Mutations in a nanobody against a nuclear transport factor 2 family protein

Target, a nuclear transport factor 2 family protein from Parvularculaceae: MPDAFTEILEALKRYYDGLYYGDAVLLESVFHPGAVYHTASGEKPLTYDMPAYMDVVRKRTAPAALGDAYGYDVESVRFAGADTAFAVLTCALMGKRFTDFLSFTRIRGEWRIAAKVFHYDLIEKES

Starting nanobody: EVQLVESGGGVVQPGGSLRLSCVASRIIDRLRSVAWYRQTPGNQRDWLATILRTGLTGYADSVKGRFTVSRDNAKNTVYLQMNSLRPEDTALYYCRDFPNGYWGQGTLVTVSS

In silico complex, binder last:
Amino acid sequence: MPDAFTEILEALKRYYDGLYYGDAVLLESVFHPGAVYHTASGEKPLTYDMPAYMDVVRKRTAPAALGDAYGYDVESVRFAGADTAFAVLTCALMGKRFTDFLSFTRIRGEWRIAAKVFHYDLIEKES
Amino acid sequence: EVQLVESGGGVVQPGGSLRLSCVASRIIDRLRSVAWYRQTPGNQRDWLATILRTGLTGYADSVKGRFTVSRDNAKNTVYLQMNSLRPEDTALYYCRDFPNGYWGQGTLVTVSS
Repeated sequence: MPDAFTEILEALKRYYDGLYYGDAVLLESVFHPGAVYHTASGEKPLTYDMPAYMDVVRKRTAPAALGDAYGYDVESVRFAGADTAFAVLTCALMGKRFTDFLSFTRIRGEWRIAAKVFHYDLIEKES
Repeated sequence: EVQLVESGGGVVQPGGSLRLSCVASRIIDRLRSVAWYRQTPGNQRDWLATILRTGLTGYADSVKGRFTVSRDNAKNTVYLQMNSLRPEDTALYYCRDFPNGYWGQGTLVTVSS
């Protein structure tokens, strides 16, 4: 438990930093190659495999370059045995407030995200 | 520049208690996922305890039951209450806020008779 908790928190920081800085190499390193990316937010459901997801990250303007504030919260981490974890992470990027459900497995000593399923709300602008 | 300050270290006898504080400076608007570590010379930092913004906590086996992590969000501060201290708890103690990646300077705890 103690080492795994820290390992998940470190993986979540790499995950967020990959998104925030638009660093697809870093972001890809946190995912299992066969991971699922899925959301029902927006007009149509969206599913990516990892190559498609990394391509989106490479091509868009990074949140850091847009001037988005840096920050995320880890709402919870749950473990099942030595090799399975589930984390809930929230952040606000690119005009959206994300709630990420991140399922992890630990394979050969390395935690990687096996599924990213998430919801977002659009952030209303005040004038 | 350094954005976290640990304090509360000192010299205590075995069986004694100390409360450490981890205070964010004004650059950090709030602490989020804070962990405590300790380090002896020549060794890596050992994880002790973590507290999430939600109040969920985790502890290393070596300190479970003796150490308690807590937070006061109004003061932007996380605490480590250390009870039943032993000579092997002598170390430099650090806090870290995960989203910001900051380390403080550390606060020294010495447990000796």

The site on the target comprised a helical face bearing Phe5, Thr6, Leu9, Glu10 and Lys13, and a loop and strand running from Tyr70 to Val77. All structures and changes in binding were computed, not measured. Numbering is sequential along each chain, and residues belong to the nanobody unless assigned to the target.

The first mutant had threonine in place of Leu52 in CDR2 and leucine in place of Arg96 in CDR3, and predicted affinity fell. Leu52 had rested against target Phe5, Val74 and Ser76, whereas threonine only grazed the first two. Leu96 lost the salt bridge to target Glu10. Either loss could have been responsible.

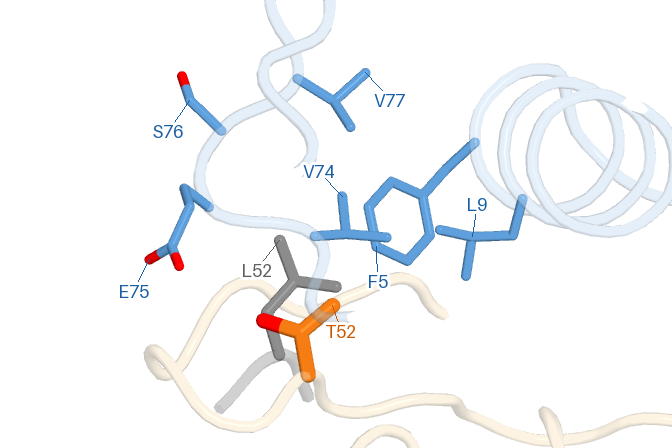
Threonine in place of Leu52 near target Phe5 and Val74, with the old side chain gray, the new one orange and target residues blue. Each close-up shows one of several predicted models, with close polar atoms joined by dashes; some don't hold up in repeat predictions, and the text doesn't count them.

Tryptophan in place of Pro99 in CDR3 lowered predicted affinity sharply. Proline had lain against target Tyr72, its backbone hydrogen-bonded to target Lys13 and Tyr70. The mutant could not be placed reliably on the target, perhaps because the indole ring was too large.

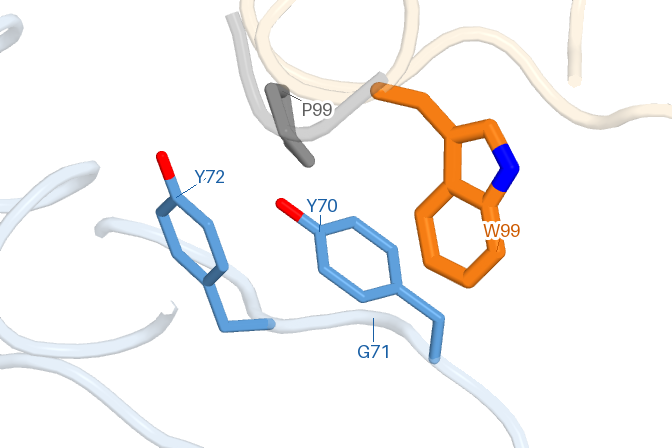
Tryptophan in place of Pro99, with target Tyr70, Gly71 and Tyr72.

Asparagine in place of Arg32 in CDR1 was expected to hurt binding. It kept the hydrogen bond to the backbone of target Tyr72, but lost the packing against target Gly71 and Tyr72 and the salt bridge to target Asp73. Arginine's reach and charge probably both contributed.

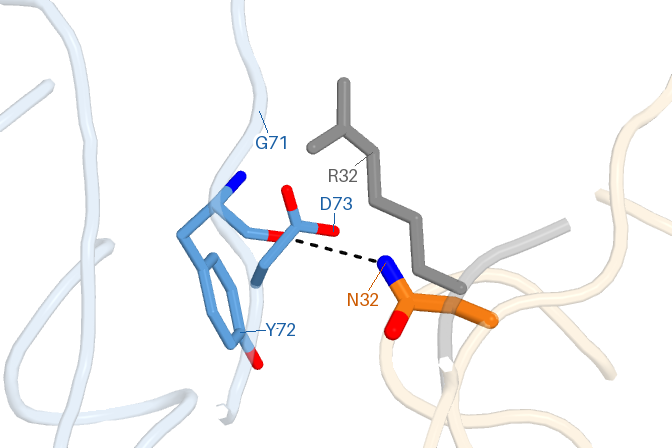
Asparagine in place of Arg32, with target Gly71, Tyr72 and Asp73.

With alanine in place of Arg32 and asparagine in place of Phe98 in CDR3, predicted affinity fell steeply. No dependable binding geometry emerged. The mutations removed both the charge facing target Asp73 and the ring covering target Leu9 and Glu10.

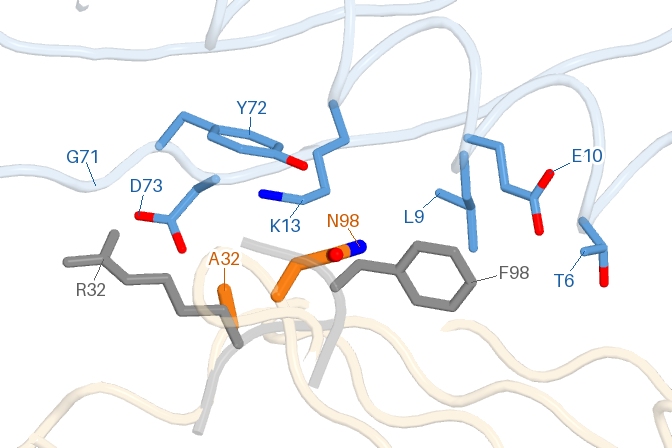
Alanine in place of Arg32 and asparagine in place of Phe98, with target Leu9, Glu10 and Asp73.

Leucine in place of Arg30 in CDR1, tyrosine in place of Leu52 and tryptophan in place of Pro99 were together expected to hurt greatly. Leucine could not replace Arg30's salt bridge to target Asp73, and the modelled complex was uncertain. Because Trp99 had been very damaging alone, little could be inferred about the other mutations.

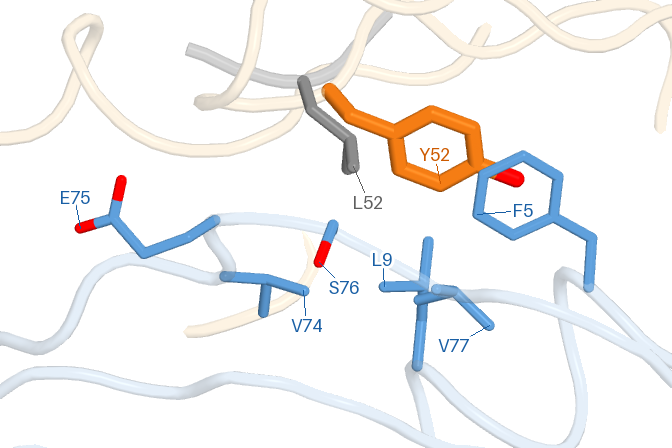
Tyrosine in place of Leu52, with target Phe5, Val74 and Ser76.

A mutant with tyrosine in place of Arg32, proline in place of Thr57 in CDR2 and tryptophan in place of Phe98 showed a large fall in predicted affinity. Thr57 had only brushed target Phe5, and the new contacts could not be established. Lost charge, a constrained backbone and a bulkier ring were all plausible causes.

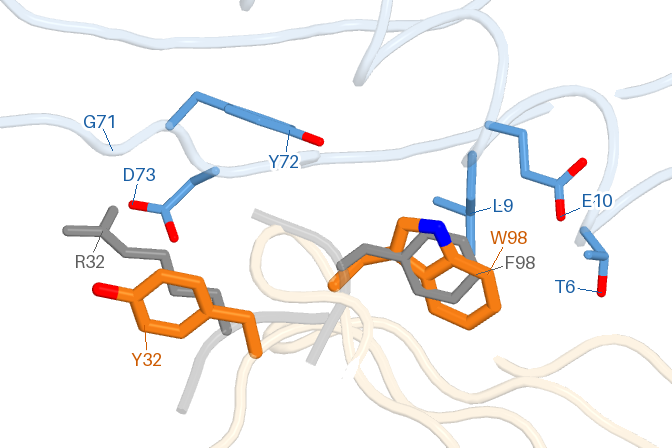
Tyrosine in place of Arg32 and tryptophan in place of Phe98, with target Leu9, Tyr72 and Asp73.

Methionine in place of Arg32, lysine in place of Phe98 and tyrosine in place of Gly101 in CDR3 reduced predicted affinity severely. The nanobody's placement became doubtful. Gly101 had made no lasting contact, so likelier causes were methionine's inability to pair with target Asp73 and the arrival of a charge near nonpolar target Leu9.

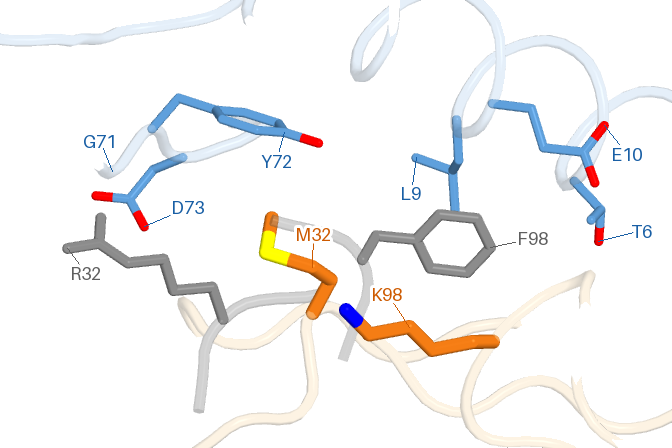
Methionine in place of Arg32 and lysine in place of Phe98, with target Leu9, Glu10 and Asp73.

With glycine in place of Arg32 and leucine in place of Phe98, predicted affinity dropped far below that of the starting design. No credible complex was obtained. Keeping position 98 hydrophobic was apparently insufficient once the arginine side chain was gone.

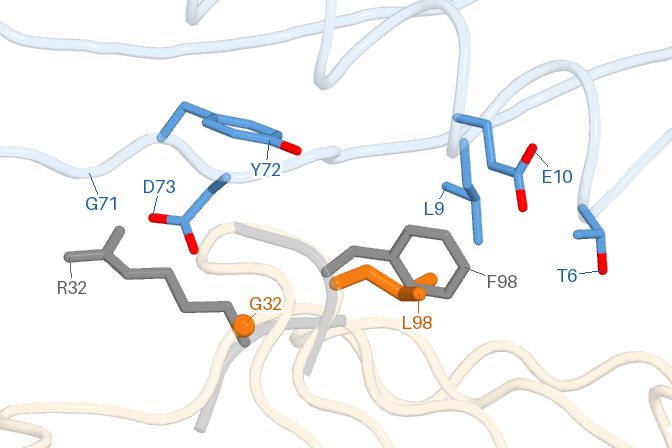
Glycine in place of Arg32 and leucine in place of Phe98, with target Leu9, Tyr72 and Asp73.

Tyrosine in place of Thr50 and methionine in place of Leu56, both in CDR2, left predicted affinity about level. Tyrosine lay against target Phe5 as threonine had, and methionine reached target Ser76, whereas Leu56 had lacked a steady partner. The added packing brought no evident benefit, and the starting design was retained.

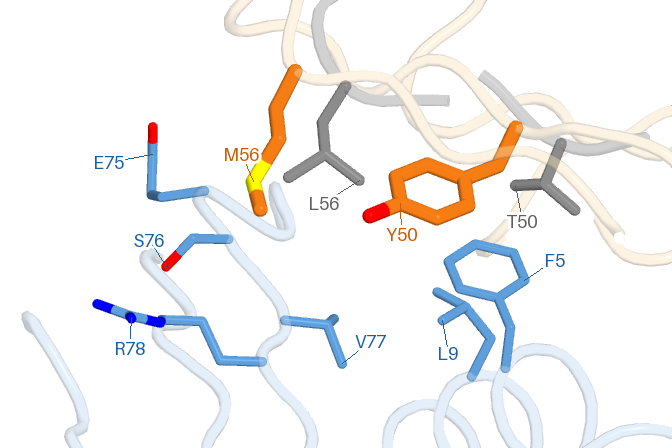
Tyrosine in place of Thr50 and methionine in place of Leu56, with target Phe5 and Ser76.

Lysine in place of Thr50 was expected to hurt binding badly. Threonine had sat against target Phe5, and the mutant had no well-defined position on the target. Since the bulky tyrosine had been tolerated, the likely problem was burying a charge against a hydrophobic surface.

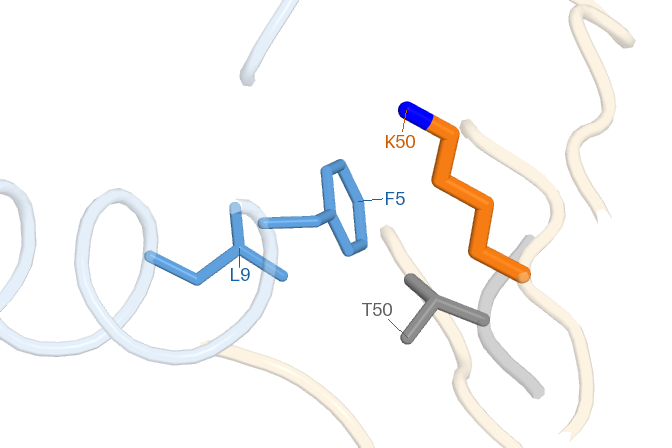
Lysine in place of Thr50, with target Phe5 and Leu9.

Aspartate in place of Thr54 in CDR2 caused a steep fall in predicted affinity. Threonine had packed against target Glu75 and hydrogen-bonded to its backbone. The mutant's contacts were unresolved, but repulsion between neighbouring carboxylates offered a reasonable explanation.

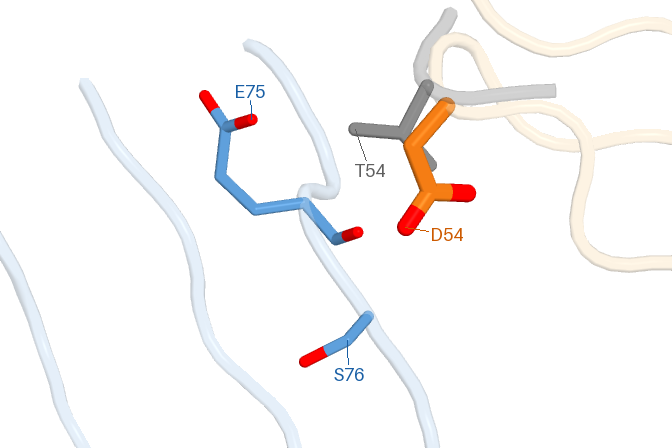
Aspartate in place of Thr54, with target Glu75 and Ser76.

With glutamine in place of Leu56, predicted affinity rose. Where leucine had made no consistent contact, glutamine hydrogen-bonded to the backbone of target Val77, suggesting that an amide suited the exposed polar groups of this strand. This mutant became the best design so far.

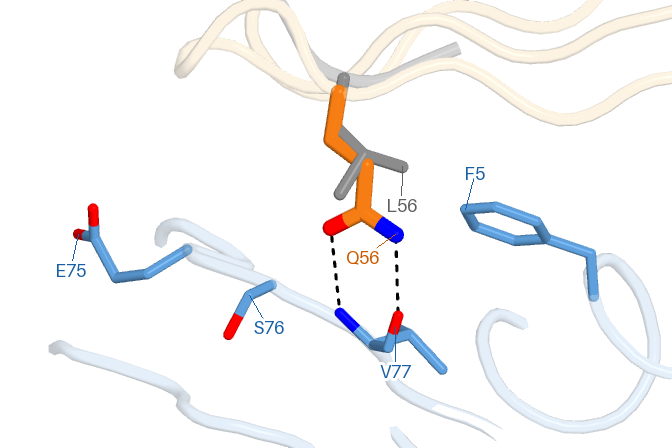
Glutamine in place of Leu56, with target Phe5, Ser76 and Val77.

Alanine in place of Ser33 in CDR1 and threonine in place of Pro99 were expected to help, and both were carried forward. Position 33 exchanged a faint contact with target Val74 for one with target Leu9. Threonine preserved proline's backbone hydrogen bonds and its packing against target Tyr72, while Phe98 shifted from target Glu10 to Thr6. These small differences did not clearly explain the gain.

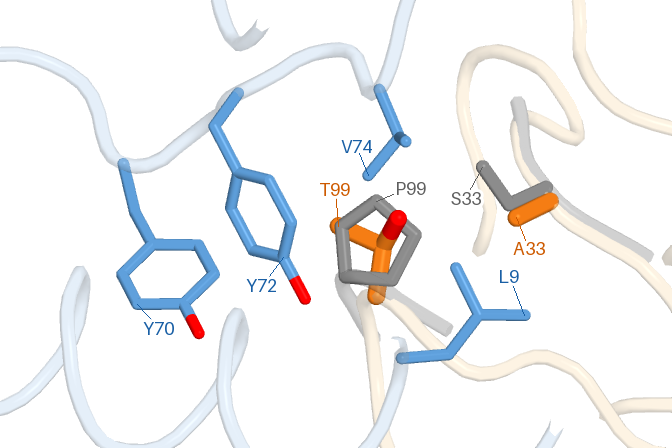
Alanine in place of Ser33 and threonine in place of Pro99, with target Leu9, Tyr72 and Val74.

Leucine in place of Arg30 and serine in place of Leu52 took predicted affinity far below that of the best design so far. Leu52 had by then been nestled among target Phe5, Leu9, Val74 and Ser76, a largely nonpolar patch that serine would probably fill poorly. The mutant's orientation was uncertain, and losing Arg30's salt bridge may also have mattered.

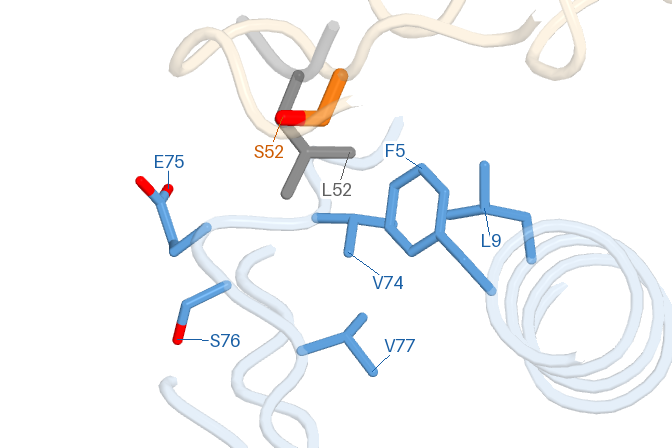
Serine in place of Leu52, with target Phe5, Leu9 and Val74.

Glycine in place of Leu52 and serine in place of Gln56 were expected to hurt severely. No reliable arrangement of the two proteins was found. Glycine offered the hydrophobic patch no side chain, and serine was possibly too short to reach the backbone of target Val77.

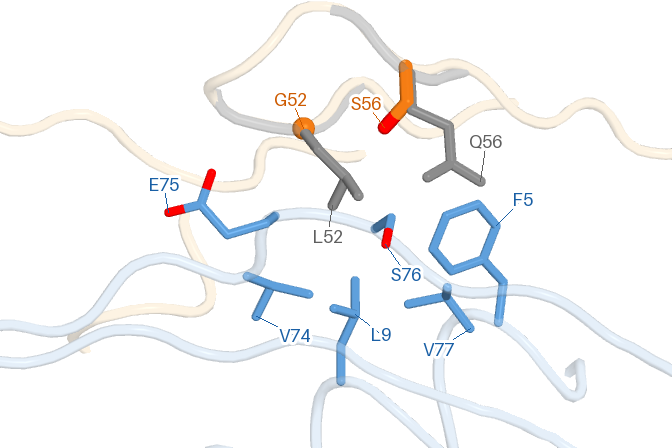
Glycine in place of Leu52 and serine in place of Gln56, with target Phe5, Val74 and Val77.

Glycine in place of Ile28 in CDR1, alanine in place of Gly58 in CDR2 and asparagine in place of Gly101 raised predicted affinity, and all were kept. Alanine packed against target Phe5, which glycine had only skimmed, and Asn101 lightly touched target Lys13. Position 28 had no steady contact before or after. Gln56 also met target Phe5 and Phe98 regained target Glu10, while Arg32 lost its packing against target Asp73 but kept the salt bridge. Fuller coverage of target Phe5 may have helped, although no mutation was tested alone.

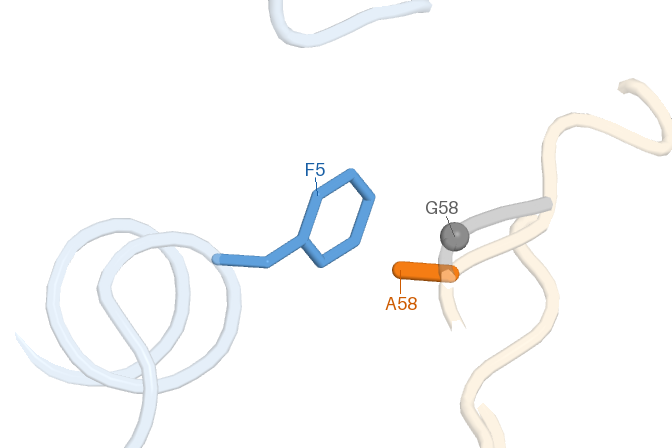
Alanine in place of Gly58, with target Phe5.

With glutamine in place of Phe98, predicted affinity fell. The ring had spanned target Thr6, Leu9 and Glu10, of which glutamine retained only Leu9. Gln56 also lost contact with target Phe5, and Thr99 lost its hydrogen bond to target Tyr70. The broad aromatic surface thus seemed to cover the helix and steady other contacts.

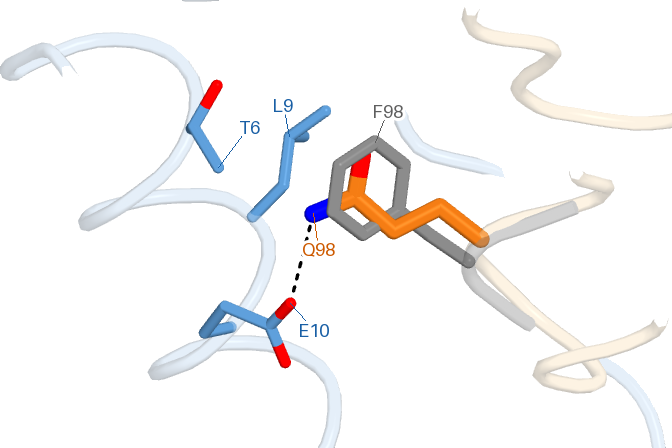
Glutamine in place of Phe98, with target Thr6, Leu9 and Glu10.

Asparagine in place of Arg53 in CDR2, valine in place of Thr99 and phenylalanine in place of Asn101 were expected to hurt. Asn53 gave up the salt bridges to target Asp73 and Glu75. Valine kept the backbone hydrogen bonds but no longer packed against target Tyr70, and Phe101 found no stable partner. The lost charge pairing was the likeliest cause, though it was not isolated.

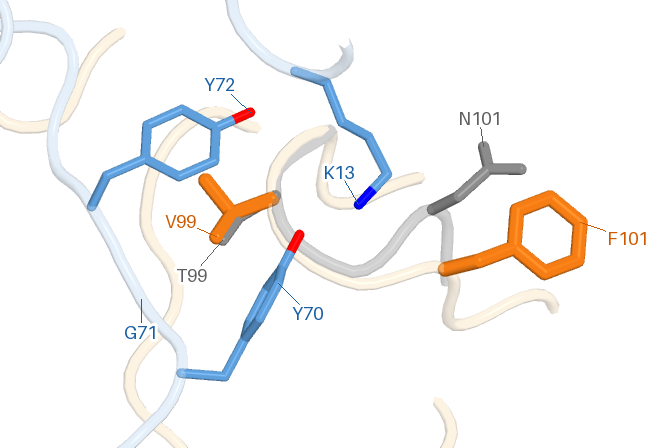
Valine in place of Thr99 and phenylalanine in place of Asn101, with target Lys13, Tyr70 and Tyr72.

Glutamate in place of Arg32, with histidine in place of both Arg96 and Thr99, lowered predicted affinity greatly. Glu32 set a negative charge beside target Asp73, and His96 lost the salt bridge to target Glu10. His99 traded a hydrogen bond to target Tyr70 for one to the backbone of target Tyr72. Arg53 also parted from target Glu75, and Gln56 from target Phe5. Disrupted charge pairing probably accounted for much of the fall.

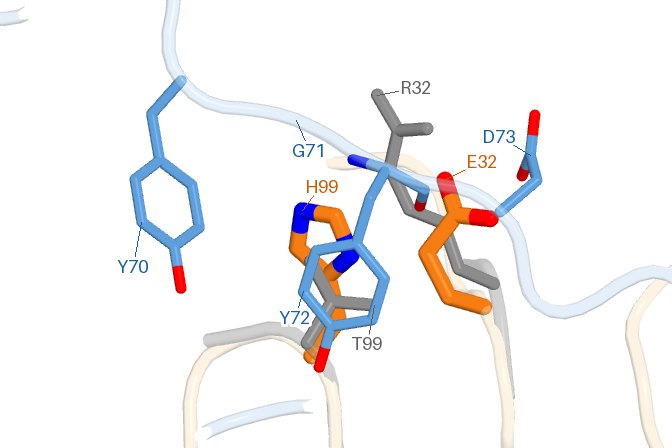
Glutamate in place of Arg32 and histidine in place of Thr99, with target Tyr70, Tyr72 and Asp73.

The best design overall carried Gly28, Ala33, Gln56, Ala58, Thr99 and Asn101. Its predicted affinity was far above that of the starting nanobody, and its interface was modelled with confidence.

Final nanobody: EVQLVESGGGVVQPGGSLRLSCVASRIGDRLRAVAWYRQTPGNQRDWLATILRTGQTAYADSVKGRFTVSRDNAKNTVYLQMNSLRPEDTALYYCRDFTNNYWGQGTLVTVSS

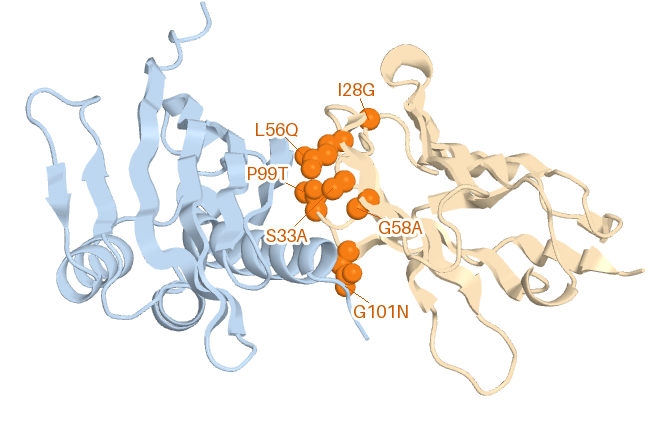
The final complex, with the target pale blue, the nanobody pale orange and side chains that differ from the start as orange spheres.

The predictions favored a binder that met the target's acidic residues with arginine: Arg32 at target Asp73, Arg53 at target Asp73 and Glu75, and Arg96 at target Glu10. They also favored a substantial nonpolar side chain, Leu52, between the target's helix and strand, and an aromatic one, Phe98, on the helix. Of these, only Arg32 and Phe98 were tested singly. Neutral polar side chains, Thr54 and Gln56, suited the backbone of the target strand, while uncharged residues at positions 50 and 58 suited target Phe5. Position 99 bonded through its backbone and accommodated a compact proline or threonine. The predictions argued against acidic residues at 32 or 54, lysine at 50, tryptophan at 99, and small or polar replacements for Leu52 and Phe98.